Designing a minibinder against 7-carboxy-7-deazaguanine synthase

A tyrosine in a glycine-rich loop marks this site on 7-carboxy-7-deazaguanine synthase. Beside it lie an exposed strand edge and a helix, both contacted by a 74-residue minibinder. All structures and binding outcomes here come from computational prediction, with no assay behind them.

The target sequence is MMDQIKEDLLLKEGKVLPLMEEFYSIQGEGYHTGKAAYFIRIGGCDVGCSWCDIKESWNRKLYPPTDTLKITEHANQYPGKAVVVTGGEPLMYNLDFLCQELKAKNILRFLESSGAHPFSGDWSWICVSPKRNSPPVPSVYNKANELKVVIQTIEDFDWAEENAQIVSTLSTLSEWRF

The starting binder is QPRRASLEILNPPKGQKPGDPPRRADVELRILGRTRRAIADVWLDDDGNRVTNVSVPFAGKTLTIIAREPDPEQ

In silico complex, binder last:
């Protein structure tokens, strides 16, 4: 049995991750819909949203720490040469080591996150799905390549507009130095 | 109250299969009090009847709208 202190250090370094599931499939949402990729779903989520279809992912204690190198070895067995890291909320964890090992294997790295936590990892594409309860930190808006908004009712377009305003305002400030 | 943002696909595609590339479609995007036309990538459901994803360039990023039916419990 792993010592709790040793496990916490390995988690802090990203050498283990609370893996909920991993599988090879076709991306079904977002700009890269239709691309074959290896999905790595990280357990644990402190965001919580009513439309989340993976609510069991919110409790990381249900998912034993898994050696990050084994995850990257599994991903490397598939021809797609692309990984989607999703979860719960993957930015709750240090993703630097995972990305370093995937990059060394020439595997593209796609992040799916709410953006509510400090950024870690080196990504080929960053997709942020902003949540009202825990909106993205400003630095994540700058790094995101894609903003993804789920629409279940017409009112959800208001949230899309709020995020478009943030992005537009940041672009303007960068050019004009308010 | 404030006008809501909206996106209208002007010539909706049909017959797209899973795994196909997205269809390029003209859209009319109303956002931040302005209406503009753009070319967007559009994906359909497995039956080829309903739009599920629309990605449009906005402010140097990709804005993606995912259409999902409300699910009261799931």
């Amino acid at each position: 049995m792993m010592d709790q202190i040793k496990e916490d250090l390995l988690l802090k370094e990203g050498k283990v991750l609370p893996l909920m599931e991993e599988f090879y499939s076709i991306q079904g949402e977002g700009y890269h819909t239709g691309k074959a990729a290896y999905f790595i779903r990280i357990g644990g989520c402190d965001v919580g949203c009513s439309w989340c279809d993976i609510k069991e992912s919110w409790n990381r204690k249900l998912y034993p720490p898994t050696d990050t190198l084994k995850i990257t070895e599994h991903a490397n067995q598939y021809p797609g040469k692309a990984v989607v890291v999703t979860g719960g909320e993957p930015l709750m964890y240090n993703l630097d080591f995972l990305c370093q090992e995937l990059k060394a294997k020439n595997i593209l790295r796609f992040l799916e996150s709410s953006g509510a936590h400090p950024f870690s990892g080196d990504w080929s594409w960053i997709c942020v799905s902003p949540k009202r309860n825990s909106p993205p930190v400003p630095s994540v808006y700058n790094k995101a390549n894609e903003l993804k908004v789920v629409i279940q009712t017409i009112e959800d377009f208001d949230w899309a507009e709020e995020n478009a305003q943030i992005v537009s305002t940041l672009s303007t400030l960068s050019e004009w130095r308010f | 109250q404030p006008r809501r943002a909206s996106l209208e696909i002007l010539n909706p595609p049909k017959g797209q299969k899973p795994g196909d590339p997205p269809r390029r479609a003209d859209v009319e995007l109303r956002i931040l009090g302005r209406t503009r036309r753009a070319i967007a990538d559009v994906w359909l459901d497995d039956d080829g009847n309903r739009v599920t994803n629309v990605s449009v360039p906005f402010a140097g990023k990709t804005l993606t709208i995912i259409a999902r039916e409300p699910d009261p419990e799931q």

Each design mutates the template, meaning the best binder so far.

Should I prioritize S55E, which replaces a serine in the binder's fourth strand that grazes the target's G30, Y31 and E146? No, predicted binding falls. The design has no reliable pose, so its contacts are unknown. A longer, negative side chain may be crowded here or repelled by E146.

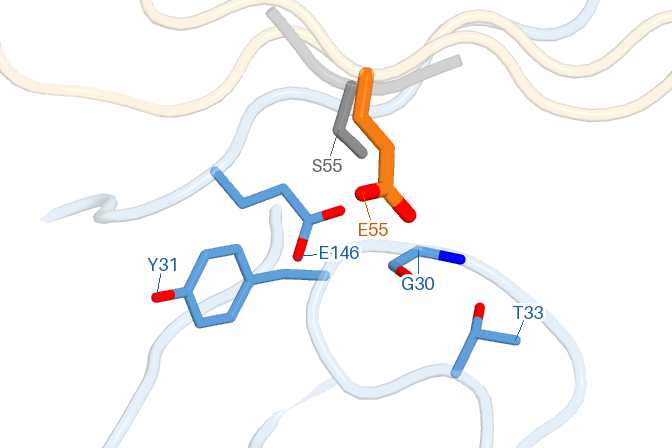
S55E near the target's G30, Y31, T33 and E146, with the old side chain gray, the new one orange and target residues blue. Dashes in these pictures mark polar contacts in a single prediction; the text follows the consensus of the predictions, so the two can differ.

The binder's fifth strand pairs with the target's strand edge. There, T64 makes backbone hydrogen bonds to the target's L147 and V149, rests against G30, E146 and K148, and hydrogen-bonds to E146. What is the effect of T64N on predicted affinity? It is negative, and again no dependable pose emerges. Asparagine is also polar, but lacks the branched shape that probably helps threonine hold a strand and fit this spot.

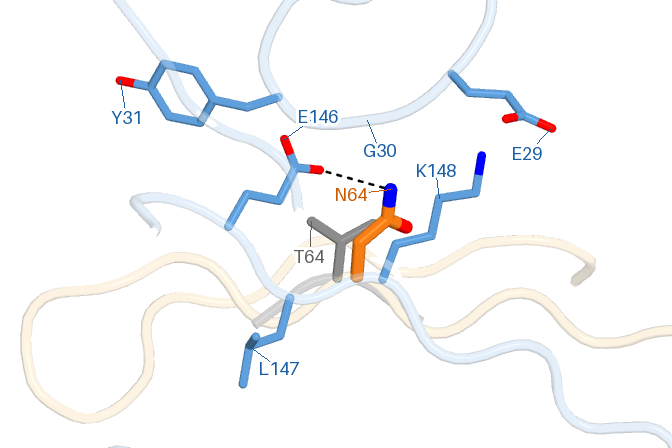
T64N with the target's E29, G30, Y31 and E146 to K148.

The binder's W43, in the third strand, lies against the target's Y31 and T33 and hydrogen-bonds to T33's backbone, while I65, in the fifth, contacts the target's I151. How does W43S+I65F fare? Far better in the prediction, and it becomes the template. S43 only skims T33, but F65 reaches both I151 and F157, and the binder's L63 now meets the target's L147. The ring plausibly fills a hydrophobic space, although this design alone cannot separate the mutations.

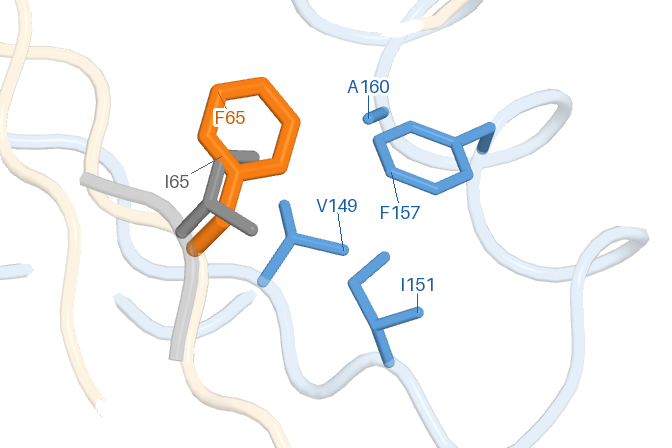
I65F with the target's V149, I151, F157 and A160.

I'm tempted to drop I66R, since the binder's I66 already contacts the target's E29, K148 and V150 and pairs its backbone with V149 and I151. Would I miss a better binder? No, computed binding declines. Arginine keeps the pairing and forms a salt bridge with E29, but loses V150. An exposed charge pair apparently cannot replace that hydrophobic contact.

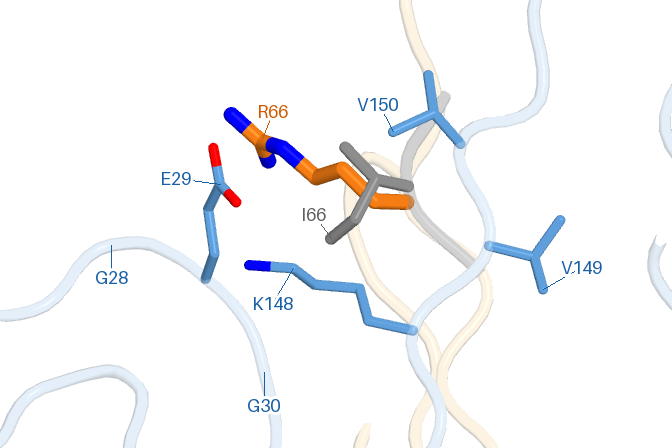
I66R with the target's G28 to G30 and K148 to V150.

How does I66G look, removing that same isoleucine from the target's E29, K148 and V150? Very poor: predicted binding deteriorates sharply, with no trustworthy pose. Glycine offers no side chain and probably loosens the strand. Both results suggest that position 66 needs nonpolar bulk.

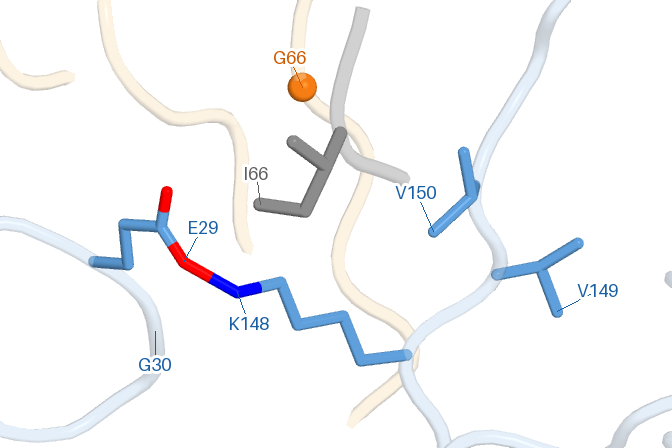
I66G with the target's E29, G30 and K148 to V150.

The binder's L7, in the first strand, leans on the target's F157, and its loop residue A59 brushes the target's V167, S168 and S171. Should L7E+A59K be a priority? No, expected binding falls steeply, and the binder cannot be placed with confidence. A charge against phenylalanine could be costly, as could a long lysine beside the helix, but neither is tested alone.

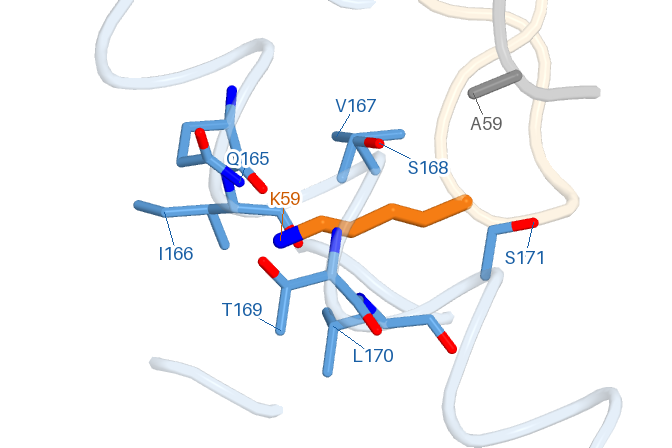
A59K, with the designs superimposed, beside the target's Q165 to S171.

The binder's N53, in the fourth strand, hydrogen-bonds to the backbone of the target's G30, and L63, in the fifth, contacts the target's L147. Is the effect of N53V+L63V positive, negative or null? Roughly null in the prediction, so the template stays. V53 only grazes E29 and G30, and V63 scarcely reaches L147. The binder's T64 also stops resting on E146, and its F65 leaves I151 and F157. The contacts do not explain why this costs so little.

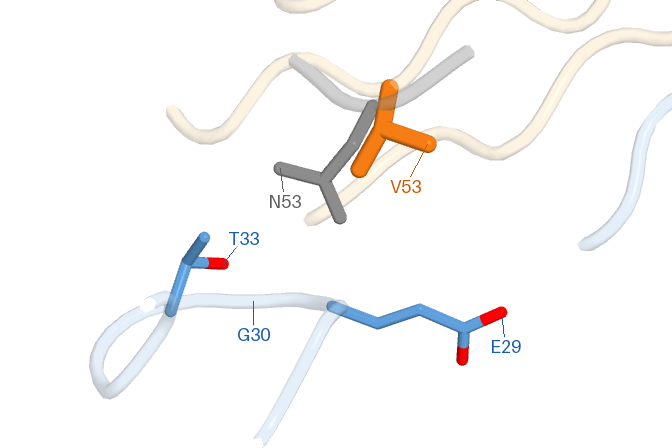
N53V with the target's E29, G30 and T33.

The template's S43 makes only glancing contact with the target's T33. How does S43W compare? It is predicted to fare far better and becomes the template. The restored tryptophan merely brushes the target's G28, but the binder's A5 gains a backbone hydrogen bond to the target's E161, and S55 bonds to the backbone of the target's Y31. Tryptophan may therefore act indirectly, by settling the binder's sheet or pose. The template now differs from the start only by I65F, which credits the earlier gain to phenylalanine.

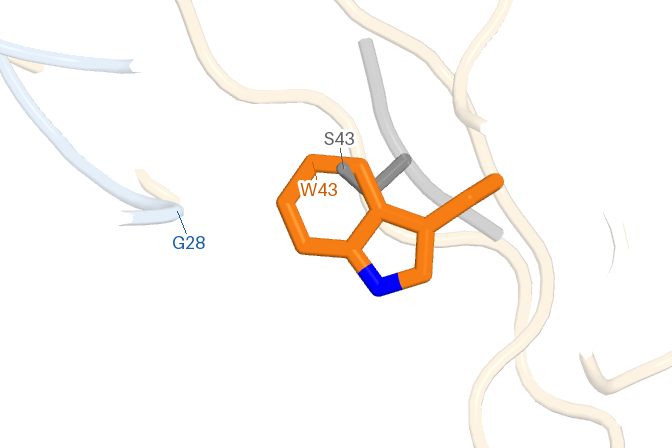
S43W near the target's G28, with the earlier binder laid onto the new pose.

The binder's loop residue A5 contacts the target's F157 and E161, and W43 skims G28. Its K61, in the fifth strand, hydrogen-bonds to the backbone of the target's Y141, N142 and A144 and lies against V167. Would dropping A5E+W43D+K61A mean missing a better binder? No, modelled binding declines greatly. The pose shifts, E5 and D43 make no lasting contact, and A61 only grazes A144, N145 and V167. The binder's R4 also loses its salt bridge to the target's D158. Losing lysine's hydrogen bonds and placing an acid near E161 are both plausible causes, but the blame cannot be divided.

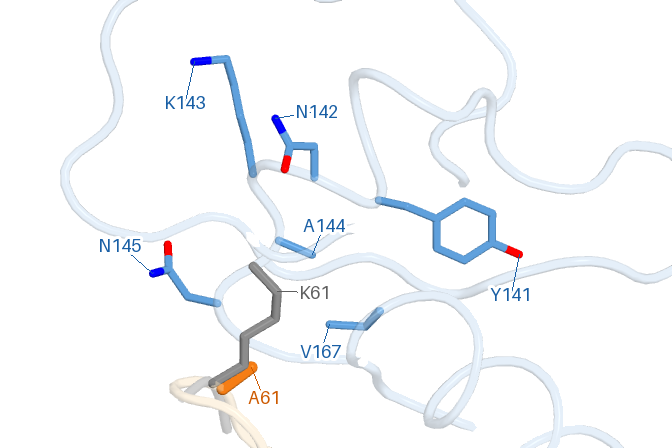
K61A with the target's Y141 to N145 and V167.

How does A59M+L63I+A67S look, given that the binder's A59 sits against the target's V167, L63 against L147, and A67 lightly against I151? Very poor, with a large predicted loss. M59 contacts S168 instead, I63 only brushes L147 and A164, and S67 stays marginal at I151. Hydrogen bonds from the binder's A5 to E161 and its N53 to T33 disappear. Methionine may be too large, though the other mutations could contribute.

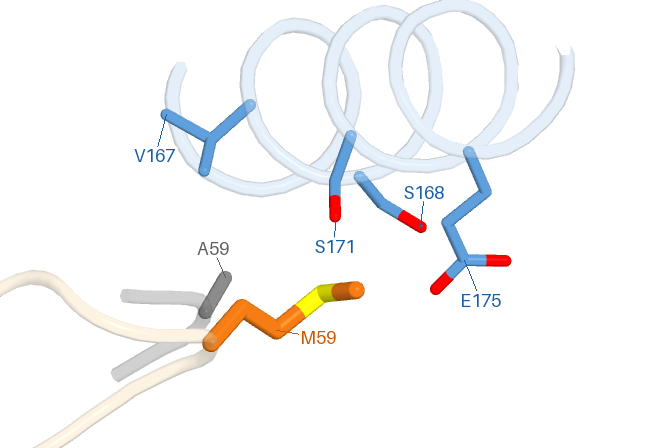
A59M with the target's V167, S168, S171 and E175.

The binder's T62 contacts the target's Y31 and E146 and pairs its backbone with N145 and L147. Should I prioritize T62I? There is no particular reason to, as predicted binding is about unchanged. Isoleucine keeps those contacts and adds the target's W125, which suggests that the hydroxyl is dispensable and the extra contact worth little by itself.

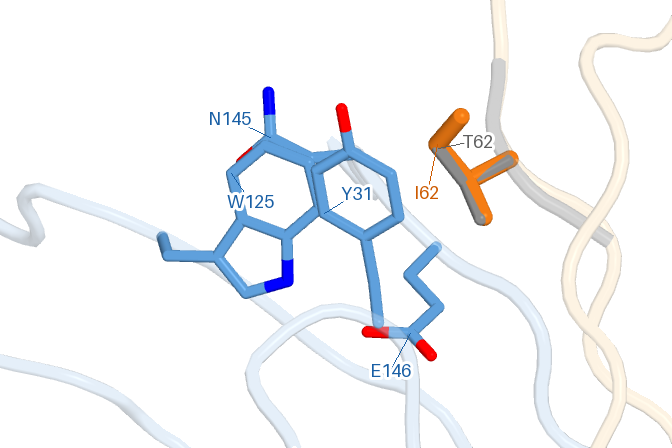
T62I with the target's Y31, W125, N145 and E146.

The binder's I31, in the second strand, rests on the target's A160, E161 and A164, and the template still has T62 against Y31 and E146. What effect does I31V+T62V have? Essentially none on computed affinity. V31 keeps only light contact with E161 and A164, while V62 reaches W125 as isoleucine does. Either both mutations are tolerated or their effects cancel.

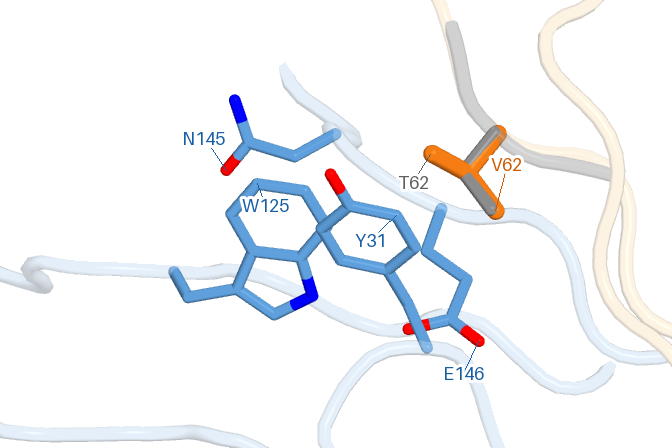
T62V with the target's Y31, W125, N145 and E146.

The binder's loop residue R3 grazes the target's E161 and Q165, its second-strand R30 grazes E161, and its A67 grazes I151. How does R3Q+R30Q+A67V fare? About equally in the prediction, leaving the template in place. Q3 still brushes E161, Q30 has no stable contact, and V67 sits firmly on I151. The arginines seem peripheral, and the closer valine contact brings no evident net gain.

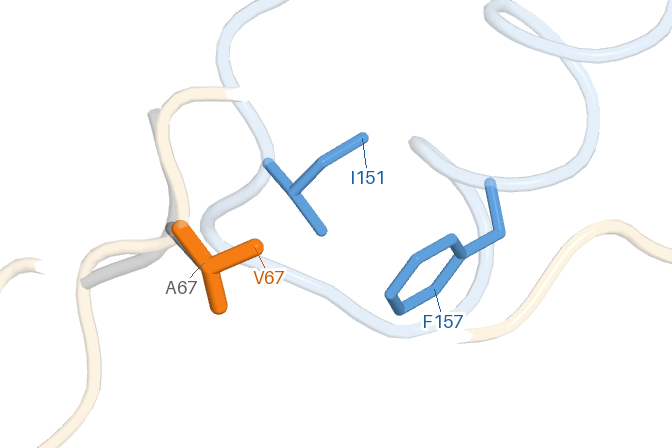
A67V with the target's I151 and F157.

I'm tempted to drop A59H, which replaces the binder's alanine against the target's V167. Would I miss anything? No, predicted binding drops sharply. Histidine contacts S168 and S171 instead, and the same two hydrogen bonds vanish as in the methionine design. This single mutation suggests that bulk here pushes the binder out of place, which also fits the designs containing lysine and methionine.

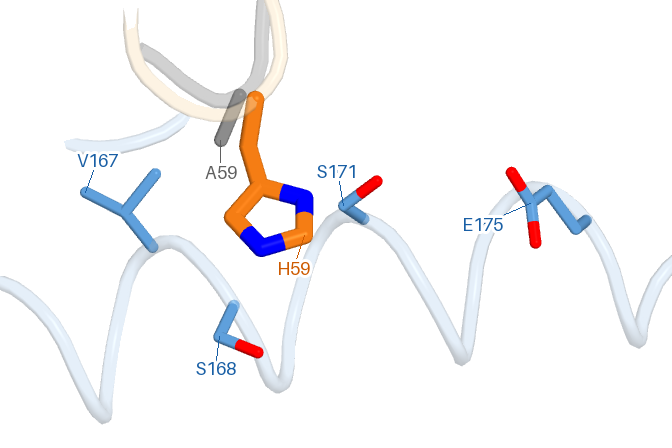
A59H with the target's V167, S168, S171 and E175.

The binder's T62 contacts the target's Y31 and E146, A67 brushes I151, and R68 forms a salt bridge with E29 while pairing its backbone with I151. How does T62I+A67V+R68I look? Promising: predicted binding improves, and it becomes the template. I62 adds W125, V67 settles on I151, and I68 keeps the pairing while trading the salt bridge for contact with Q152. Branched side chains may stabilize the paired strand. R68I is the only untried mutation of the three, but is never tested alone, so the credit belongs to the combination.

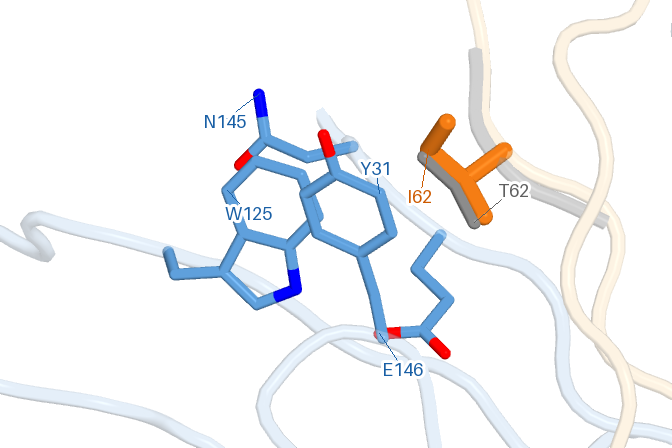
T62I, as part of this design, with the target's Y31, W125, N145 and E146.

This design, T62I+I65F+A67V+R68I relative to the start, is the overall best, with a confident modelled interface and far better predicted binding than the starting binder.

Its sequence is QPRRASLEILNPPKGQKPGDPPRRADVELRILGRTRRAIADVWLDDDGNRVTNVSVPFAGKILTFIVIEPDPEQ

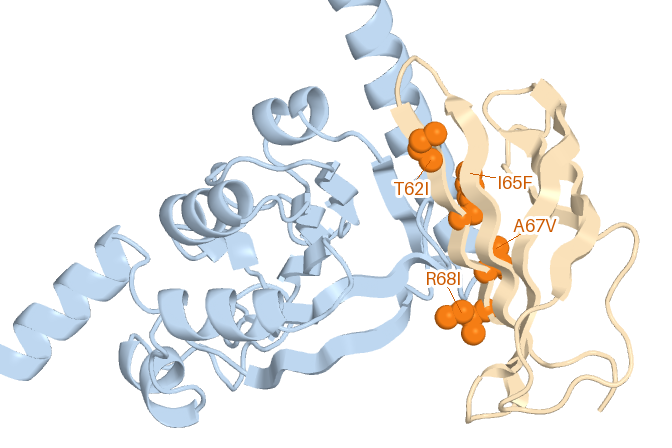
The final complex, with the target pale blue, the binder pale orange and side chains that differ from the start as orange spheres.

The predictions favor a binder strand, positions 62 to 68, paired with the target's N145 to I151. They favor threonine at 64, phenylalanine at 65 beside the target's I151 and A160, and isoleucine at 66 over its V150, with branched nonpolar residues at 62, 67 and 68 helping as a group. Elsewhere on the binder, they favor tryptophan at 43, serine at 55 and a small alanine at 59. With less certainty, they support keeping K61 for its hydrogen bonds and A5 and L7 against the target's F157. They disfavor bulk at 59, glutamate at 55, asparagine at 64, and glycine or arginine at 66, even when arginine gains a salt bridge.